# Substitutions in a nanobody against DC049_02235

The target is the nucleoid-associated protein DC049_02235 from Spirochaetota.

Target sequence: MFPDMHKLAKLAMDLQQNISRTEKEMAAMEFEASAGGDMVKVKINGQHRLVAVKISDELFAGQDREMLEDLLIAAFNQAQELAEKAKNDIIKKTAGSIDPSVIGKFT

Starting nanobody, numbered sequentially along the chain: QVQLVESGGGLVQAEGSLRLSCLVSGDVRGIVSMGWYRQAPGKQREFVARIRSSGSIRYADSVRGRFTISKDNSKKTLYLQMGSLQPEDTAVYYCRLVSENNYWGQGTQVTVSS

Predicted structure:
């Protein structure tokens, strides 16, 4: 017996809802990361765009360009990792709403 | 929890040598740099040497040619080999690890007598 067309339609709807929920949740989120403690702080949004950078007064006055550049890179990359982790966690959570018995029919 | 534990400080005669060690315990992610700083009485803490995550090394002008920074990743240990020591090198030496946080050791006293 070929797959039930009703069950295929439900799977497609569940997948679409999962994608839509993930996009909505990410859109409401911001991710903040620091490097060197409070020396550099970076904030990005759920679309991975940089929205804020804070450099401590001590780091700025110390004029250590090498440290500043390294900390900016580290903070930005860490913020991106947080965003990716949050996205994956949302996907994992909402994937539980997909009926696994429908998925099993295609395997 | 990340901790830095320094050892190897002490009293040494001018022109002598010491090797400082810094044992890193705990899980550290995203290391930016590891290095040594020092603070003499009445002075601000100053940079001595660092190894960046890229592997590049930088020394303060006052120690270049006399000090050598190195690390042993298998032992999670940072080293500072100090040669041709002078009384002006007398200070508390601090190990520093910079990552998502800024970690300092407790410091170890180095005293160079004339």
């Amino acid at each position: 017996m070929f797959p039930d067309m009703h069950k295929l339609a439900k799977l497609a709807m569940d997948l679409q809802q999962n994608i839509s929920r993930t996009e909505k949740e990410m859109a409401a989120m911001e991710f903040e990361a620091s490097a060197g403690g409070d020396m550099v702080k970076v904030k990005i949004n759920g679309q991975h765009r940089l929205v804020a950078v804070k450099i401590s007064d001590e780091l700025f006055a110390g004029q250590d360009r090498e440290m500043l550049e390294d900390l900016l890179i580290a903070a930005f990359n860490q913020a991106q990792e947080l965003a990716e982790k949050a996205k994956n966690d949302i996907i994992k959570k909402t994937a539980g709403s997909i009926d696994p018995s429908v998925i099993g029919k295609f395997t | 929890q990340v901790q830095l534990v320094e050892s190897g400080g002490g009293l040494v005669q001018a022109e002598g040598s010491l090797r400082l060690s810094c044992l890193v315990s705990g899980d550290v992610r995203g290391i930016v740099s590891m290095g040594w700083y020092r603070q003499a009485p009445g002075k601000q803490r100053e940079f001595v040497a660092r190894i960046r995550s890229s592997g590049s090394i930088r020394y303060a002008d006052s120690v270049r040619g006399r000090f050598t920074i190195s690390k042993d990743n298998s032992k999670k240990t940072l080293y500072l080999q100090m040669g041709s020591l002078q009384p002006e090198d007398t200070a508390v030496y601090y190990c520093r690890l910079v990552s998502e946080n800024n970690y300092w050791g407790q410091g170890t006293q180095v005293t160079v007598s004339s």

Every structure and binding outcome here is a computed prediction, and none comes from an experiment.

## Val98Leu + Ser99Thr

Would this CDR3 pair be predicted to bind any differently from the starting design? Yes, more strongly. Leu98 rests against target Met67 as valine did, and Thr99 keeps the backbone hydrogen bond to target Gly36, which the backbone of binder Glu100 now also bonds with. The longer leucine may fit the hydrophobic surface better, though the two effects cannot be separated. This variant becomes the incumbent, the best design so far.

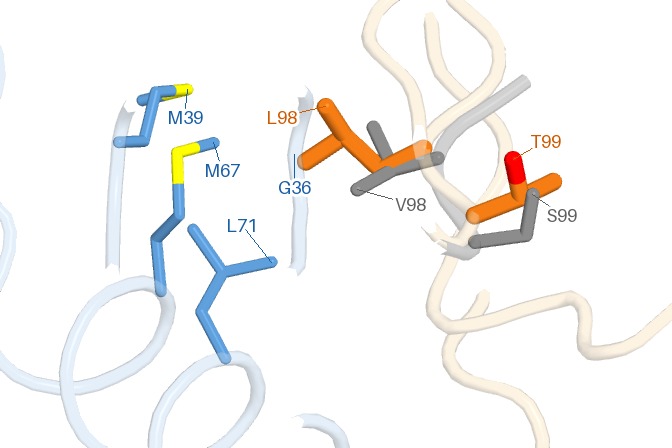
Val98Leu + Ser99Thr near target Gly36, Met39, Met67 and Leu71, with old side chains gray, new ones orange and target residues blue. Here and below, any dashes link polar atoms that lie close in one sampled model; the text follows the consensus of the predictions, so the two can differ.

## Val32Lys + Glu100Ala

Is this pair's predicted effect on affinity enhancing, neutral or detrimental? Strongly detrimental, and no reliable bound structure emerges. In the incumbent, Val32 of CDR1 lies against target Asp70 and Leu71, while Glu100 bonds backbone to backbone with target Gly36 and Gly37. A long, charged lysine may suit Leu71 poorly, but alanine could share the blame. The incumbent stays.

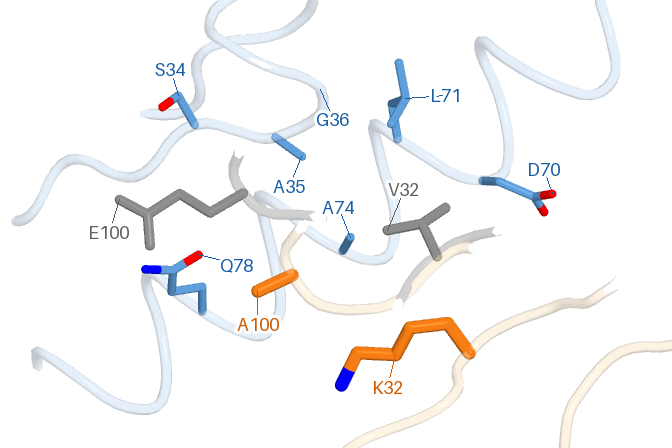
Val32Lys + Glu100Ala near target Gly36, Asp70, Leu71 and Gln78.

## Arg50Tyr + Arg96Thr + Thr99Asn

Do these substitutions reduce predicted binding? Yes, greatly, leaving no dependable model of the complex. Arg50 of CDR2 forms salt bridges with target Asp64 and Glu66, and both it and binder Arg96 touch target Met67. Removing two positive charges opposite an acidic helix plausibly hurts, although the change at binder position 99, which bonds to target Gly36, may also matter. The variant is dropped.

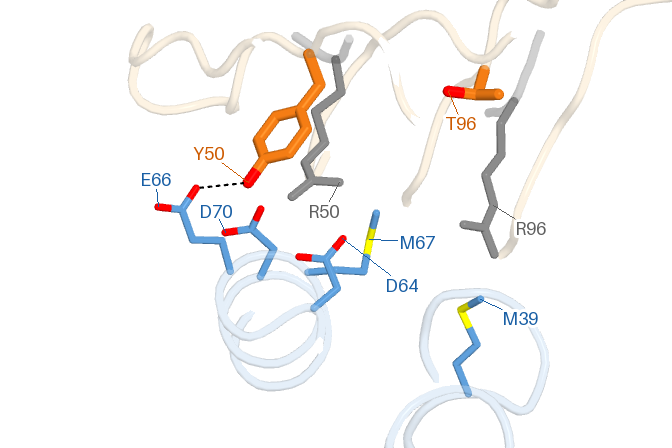
Arg50Tyr + Arg96Thr near target Asp64, Glu66 and Met67.

## Arg50Thr + Arg52Ser + Leu98Phe

Would this trio be expected to bind differently from the incumbent? Yes, more weakly, and its placement on the target is uncertain. Short threonine and serine cannot reproduce Arg50's salt bridges to target Asp64 and Glu66, or Arg52's to target Glu66 and Asp70. Phenylalanine also brings a rigid ring where leucine met target Met67. Any of these could contribute, and none is kept.

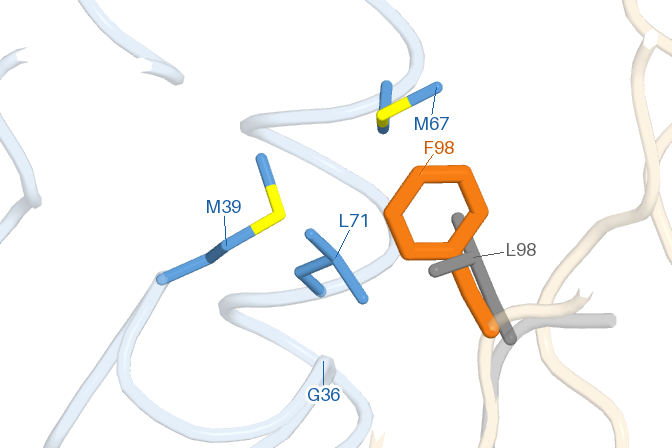
Leu98Phe near target Gly36, Met39, Met67 and Leu71.

## Arg58Lys + Glu100Gln + Asn101Asp

How would you class the modelled effect on affinity: enhancing, neutral or detrimental? Enhancing. In the incumbent, Arg58 of CDR2 only grazes target Glu66, whereas Lys58 hydrogen-bonds to the backbone of target Gln63 and lies against Asp64. Gln100 retains the backbone bonds to target Gly36 and Gly37, and Asp101 stays peripheral. Elsewhere, binder Ser56 gains a hydrogen bond to target Glu66, and Leu98 reaches target Met39. Better seating of both loops may explain the gain, and all three substitutions enter the new incumbent.

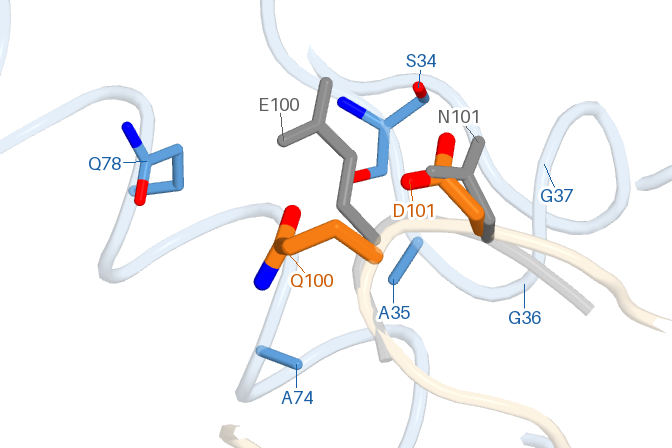
Glu100Gln + Asn101Asp near target Gly36, Gly37 and Gln78.

## Val32Ser + Arg50Tyr + Ser56Asp

Does this combination weaken predicted binding? Yes, severely. Ser32 only skims target Leu71 and Ala74, losing valine's packing. Tyr50 hydrogen-bonds to target Asp64 and touches Met67, but cannot form salt bridges. Asp56 loses the hydrogen bond to target Glu66, perhaps because like charges repel. A new salt bridge from binder Lys58 to target Asp64 does not make up for this, and the incumbent stands.

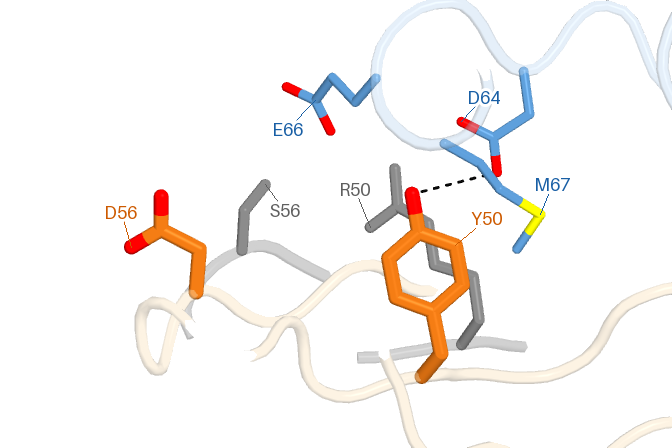
Arg50Tyr + Ser56Asp near target Asp64, Glu66 and Met67.

## Arg50Lys + Gln100Leu

Would this pair change how strongly the nanobody is predicted to bind? Yes, it binds more weakly in the model. Lys50 pairs with target Asp64 but not Glu66, suggesting that arginine's broad guanidinium group spans these acids better. Leu100 keeps the backbone bonds and adds packing on target Ala35, Ala74 and Gln78, while Leu98 trades target Met39 for Leu71. Binder Ser56 loses its bond to target Glu66, and binder Arg96 its salt bridge to target Glu58. The polar losses seem to outweigh the added packing, and neither substitution is retained.

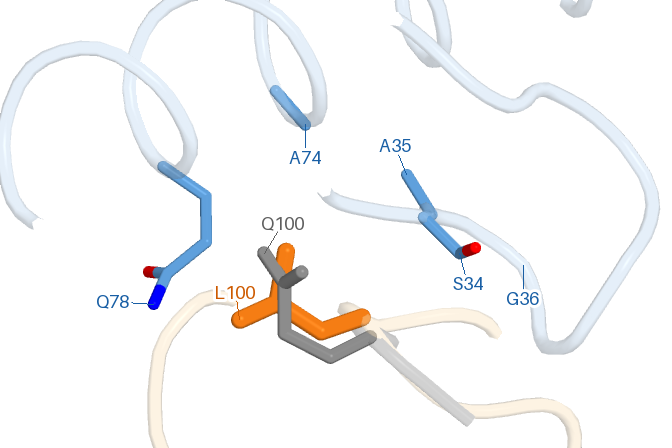
Gln100Leu near target Ala35, Gly36, Ala74 and Gln78.

## Arg50Leu + Asp101Glu

Should the predicted effect here be called enhancing, neutral or detrimental? Detrimental, by a wide margin. Leu50 merely brushes target Asp64 and Met67, and arginine's salt bridges are gone. Glu101, like the aspartate before it, hardly meets target Gly36 and Gly37. The lost charge pairing at position 50 is therefore the likelier cause. The incumbent is unchanged.

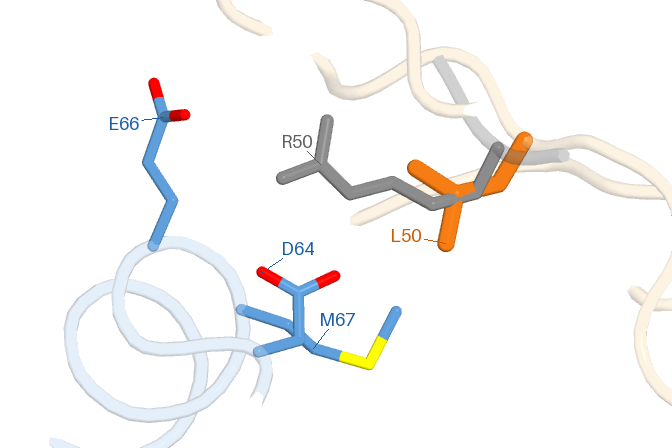
Arg50Leu near target Asp64, Glu66 and Met67.

## Val32Ile + Thr99Gly

Do these substitutions lower predicted affinity? No, it holds about level. Ile32 covers target Asp70 and Leu71 as valine does. Gly99 still bonds to target Gly36, since a backbone hydrogen bond needs no side chain. New contacts from binder Lys58 to the backbone of target Gly62, and from Leu98 to target Gly36, bring no clear advantage, so the incumbent remains.

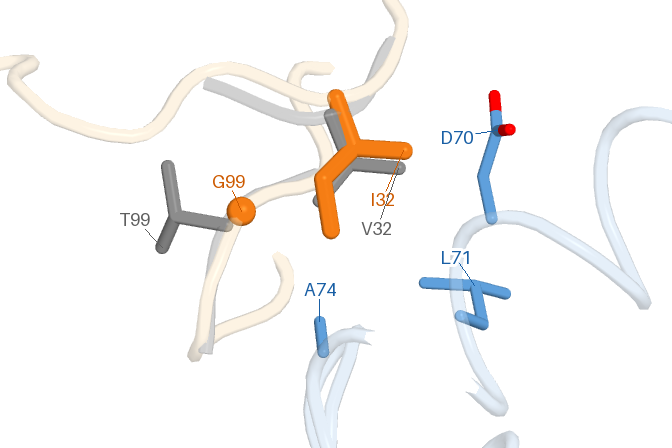
Val32Ile + Thr99Gly with target Asp70, Leu71 and Ala74.

## Arg52Leu + Asn102Ser

Would this variant be expected to bind any differently from the incumbent? Yes, more strongly. Leu52 gives up the salt bridges to target Glu66 and Asp70, but still packs against Glu66 and now meets Met67. Binder Leu98 extends its contacts to target Gly36 and Leu71, while Ser102, like asparagine, stays at the fringe. Hydrophobic packing around target Met67 may be worth more than those salt bridges, though the serine could contribute. Both substitutions pass into the new incumbent.

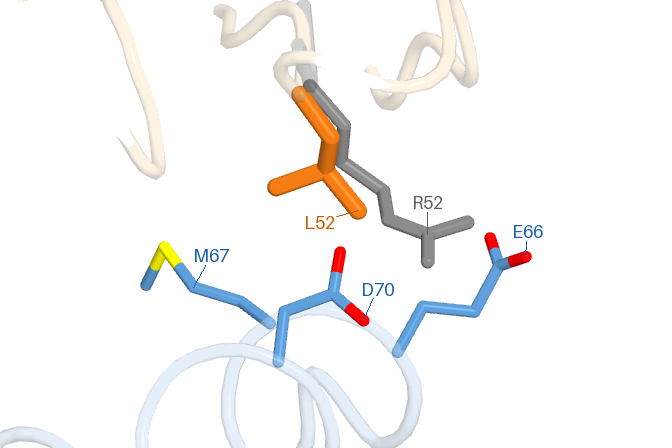
Arg52Leu near target Glu66, Met67 and Asp70.

## Val32Pro + Ser56Gly + Gln100Arg

Enhancing, neutral or detrimental: which describes the predicted effect? Heavily detrimental. Pro32 loses hold of target Asp70 and Leu71, and Gly56 has no hydroxyl to offer target Glu66. The incumbent's Gln100 packs against and hydrogen-bonds to target Gln78, but Arg100 loses this and the bond to Gly36, keeping only the one to Gly37. Binder Leu98 also leaves target Leu71. With losses in all three loops, no single cause stands out, and the variant is set aside.

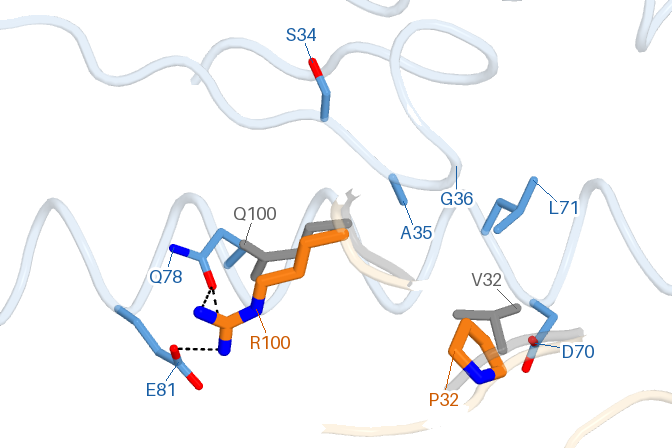
Val32Pro + Gln100Arg near target Gly36, Asp70, Leu71 and Gln78.

## Leu98Ile + Asp101Asn + Ser102Tyr

Does this CDR3 trio reduce modelled binding? Yes, sharply. Ile98 keeps target Met39 and Met67 but loses Gly36 and Leu71, perhaps because branching next to the backbone alters its reach. Asn101 remains marginal, and Tyr102 only grazes the target loop from Gly36 to Met39. Poorer packing at position 98 is a plausible cause, but the other changes cannot be excluded. None is carried forward.

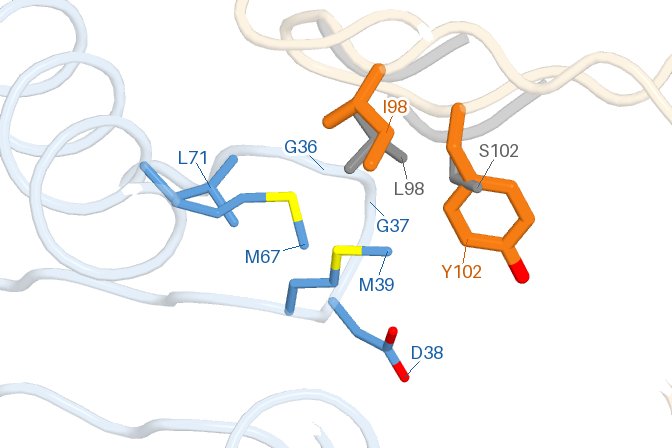
Leu98Ile + Ser102Tyr near target Gly36, Met39, Met67 and Leu71.

## Val32Tyr + Leu52Gly + Leu98Tyr

Would these substitutions alter predicted binding? Yes, it becomes far weaker, with no trustworthy bound arrangement. The three original side chains together cover the target surface around Met67 and Leu71. Glycine removes part of that cover, and the tyrosines may be too bulky or polar for the space. The incumbent is kept.

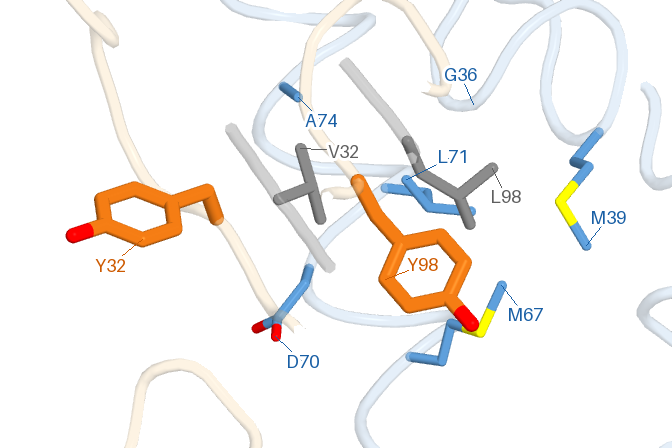
Val32Tyr + Leu98Tyr near target Met39, Met67, Asp70 and Leu71.

## Asp101Glu + Ser102Ala

Is the computed effect on affinity enhancing, neutral or detrimental? Essentially neutral. Glu101 stays at the edge of target Gly36 and Gly37, and Ala102 settles against Gly36 without evident benefit. Glutamate's tolerance here supports the inference that Arg50Leu drove the earlier loss when paired with it. The incumbent stays in place.

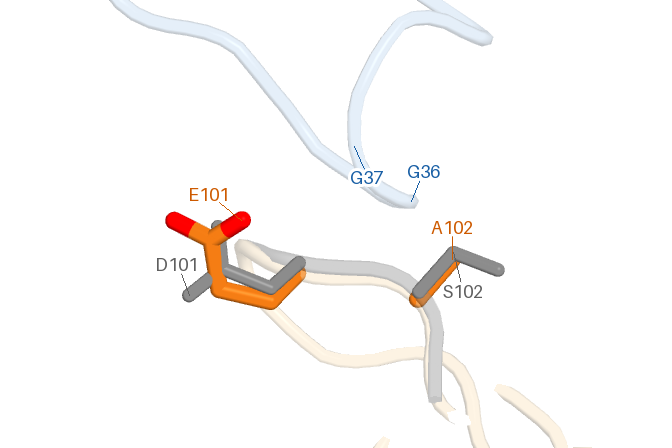
Asp101Glu + Ser102Ala near target Gly36 and Gly37.

## Gln100Gly + Ser102Phe

Does this pair diminish predicted binding? Yes, by a large amount. Gly100 loses the contacts with target Gln78 and the backbone bond to Gly36, retaining the bond to Gly37. Phe102 packs against those target glycines more than serine did, yet does not rescue the variant. Glycine may loosen CDR3, or the ring may disturb its seating. Both substitutions are discarded.

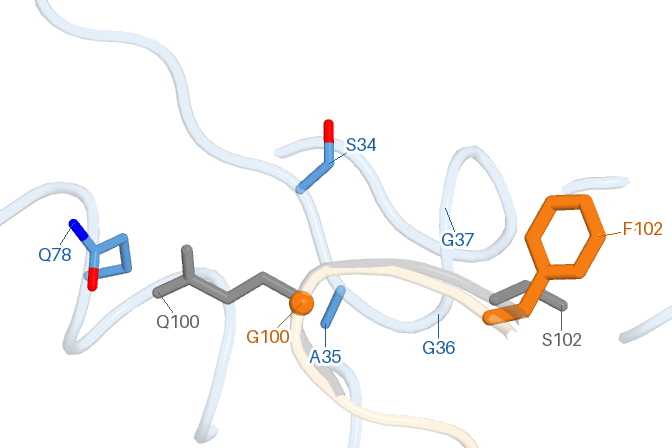
Gln100Gly + Ser102Phe near target Gly36, Gly37 and Gln78.

## Val32Ile + Lys58Arg + Thr99Ala

Would this variant be predicted to bind differently from the incumbent? No, about the same. Ile32 adds target Ala74 to valine's contacts, and Ala99 preserves the backbone bond to target Gly36. Arg58 keeps lysine's contacts, adding a hydrogen bond to the backbone of target Gly62 and a salt bridge to Asp64. Binder Leu98 loses target Leu71, which may offset these gains. The incumbent is retained.

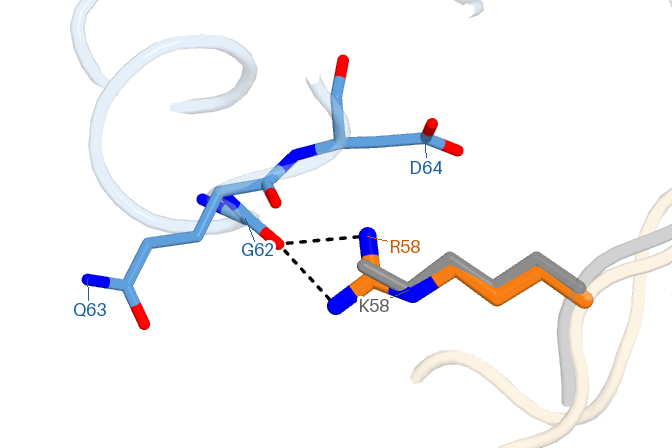
Lys58Arg near target Gly62, Gln63 and Asp64.

## What this target wants from a binder

The best design overall carries Arg52Leu + Arg58Lys + Val98Leu + Ser99Thr + Glu100Gln + Asn101Asp + Asn102Ser. It is predicted to bind far better than the starting nanobody, and its interface is modelled with confidence.

Final sequence: QVQLVESGGGLVQAEGSLRLSCLVSGDVRGIVSMGWYRQAPGKQREFVARILSSGSIKYADSVRGRFTISKDNSKKTLYLQMGSLQPEDTAVYYCRLLTQDSYWGQGTQVTVSS

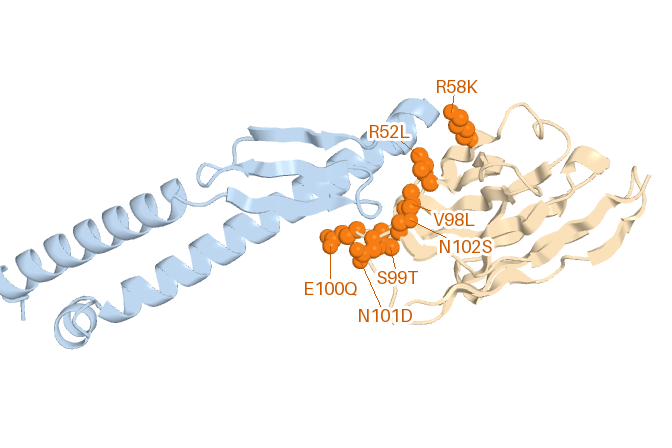
The final complex, with the target pale blue, the binder pale orange and side chains that differ from the start as orange spheres.

Because substitutions always came in groups, preferences at single positions are inferences. The predictions favor positive and polar groups facing the target's acidic stretch. The clearest case is binder Arg50, which bridges target Asp64 and Glu66; every variant replacing it fares worse, even with lysine. Binder Ser56 bonds to target Glu66, Arg96 pairs with target Glu58, and either lysine or arginine appears to serve at binder position 58.

Around target Met39, Met67 and Leu71, the predictions favor medium-sized aliphatic side chains: valine or isoleucine at binder position 32, and leucine at 52 and 98. Along target Gly36 and Gly37, they favor intact backbone hydrogen bonds from CDR3. Binder position 99 accepts threonine, alanine or glycine, while glutamine at 100 also engages target Gln78. The peripheral position 101 tolerates aspartate or glutamate, and 102 serine or alanine.

The predictions argue against aromatic rings at binder positions 32, 98 and 102, and isoleucine at 98. They also disfavor lysine, serine or proline at 32, very small residues at 52, aspartate or glycine at 56, and glycine, alanine or arginine at 100.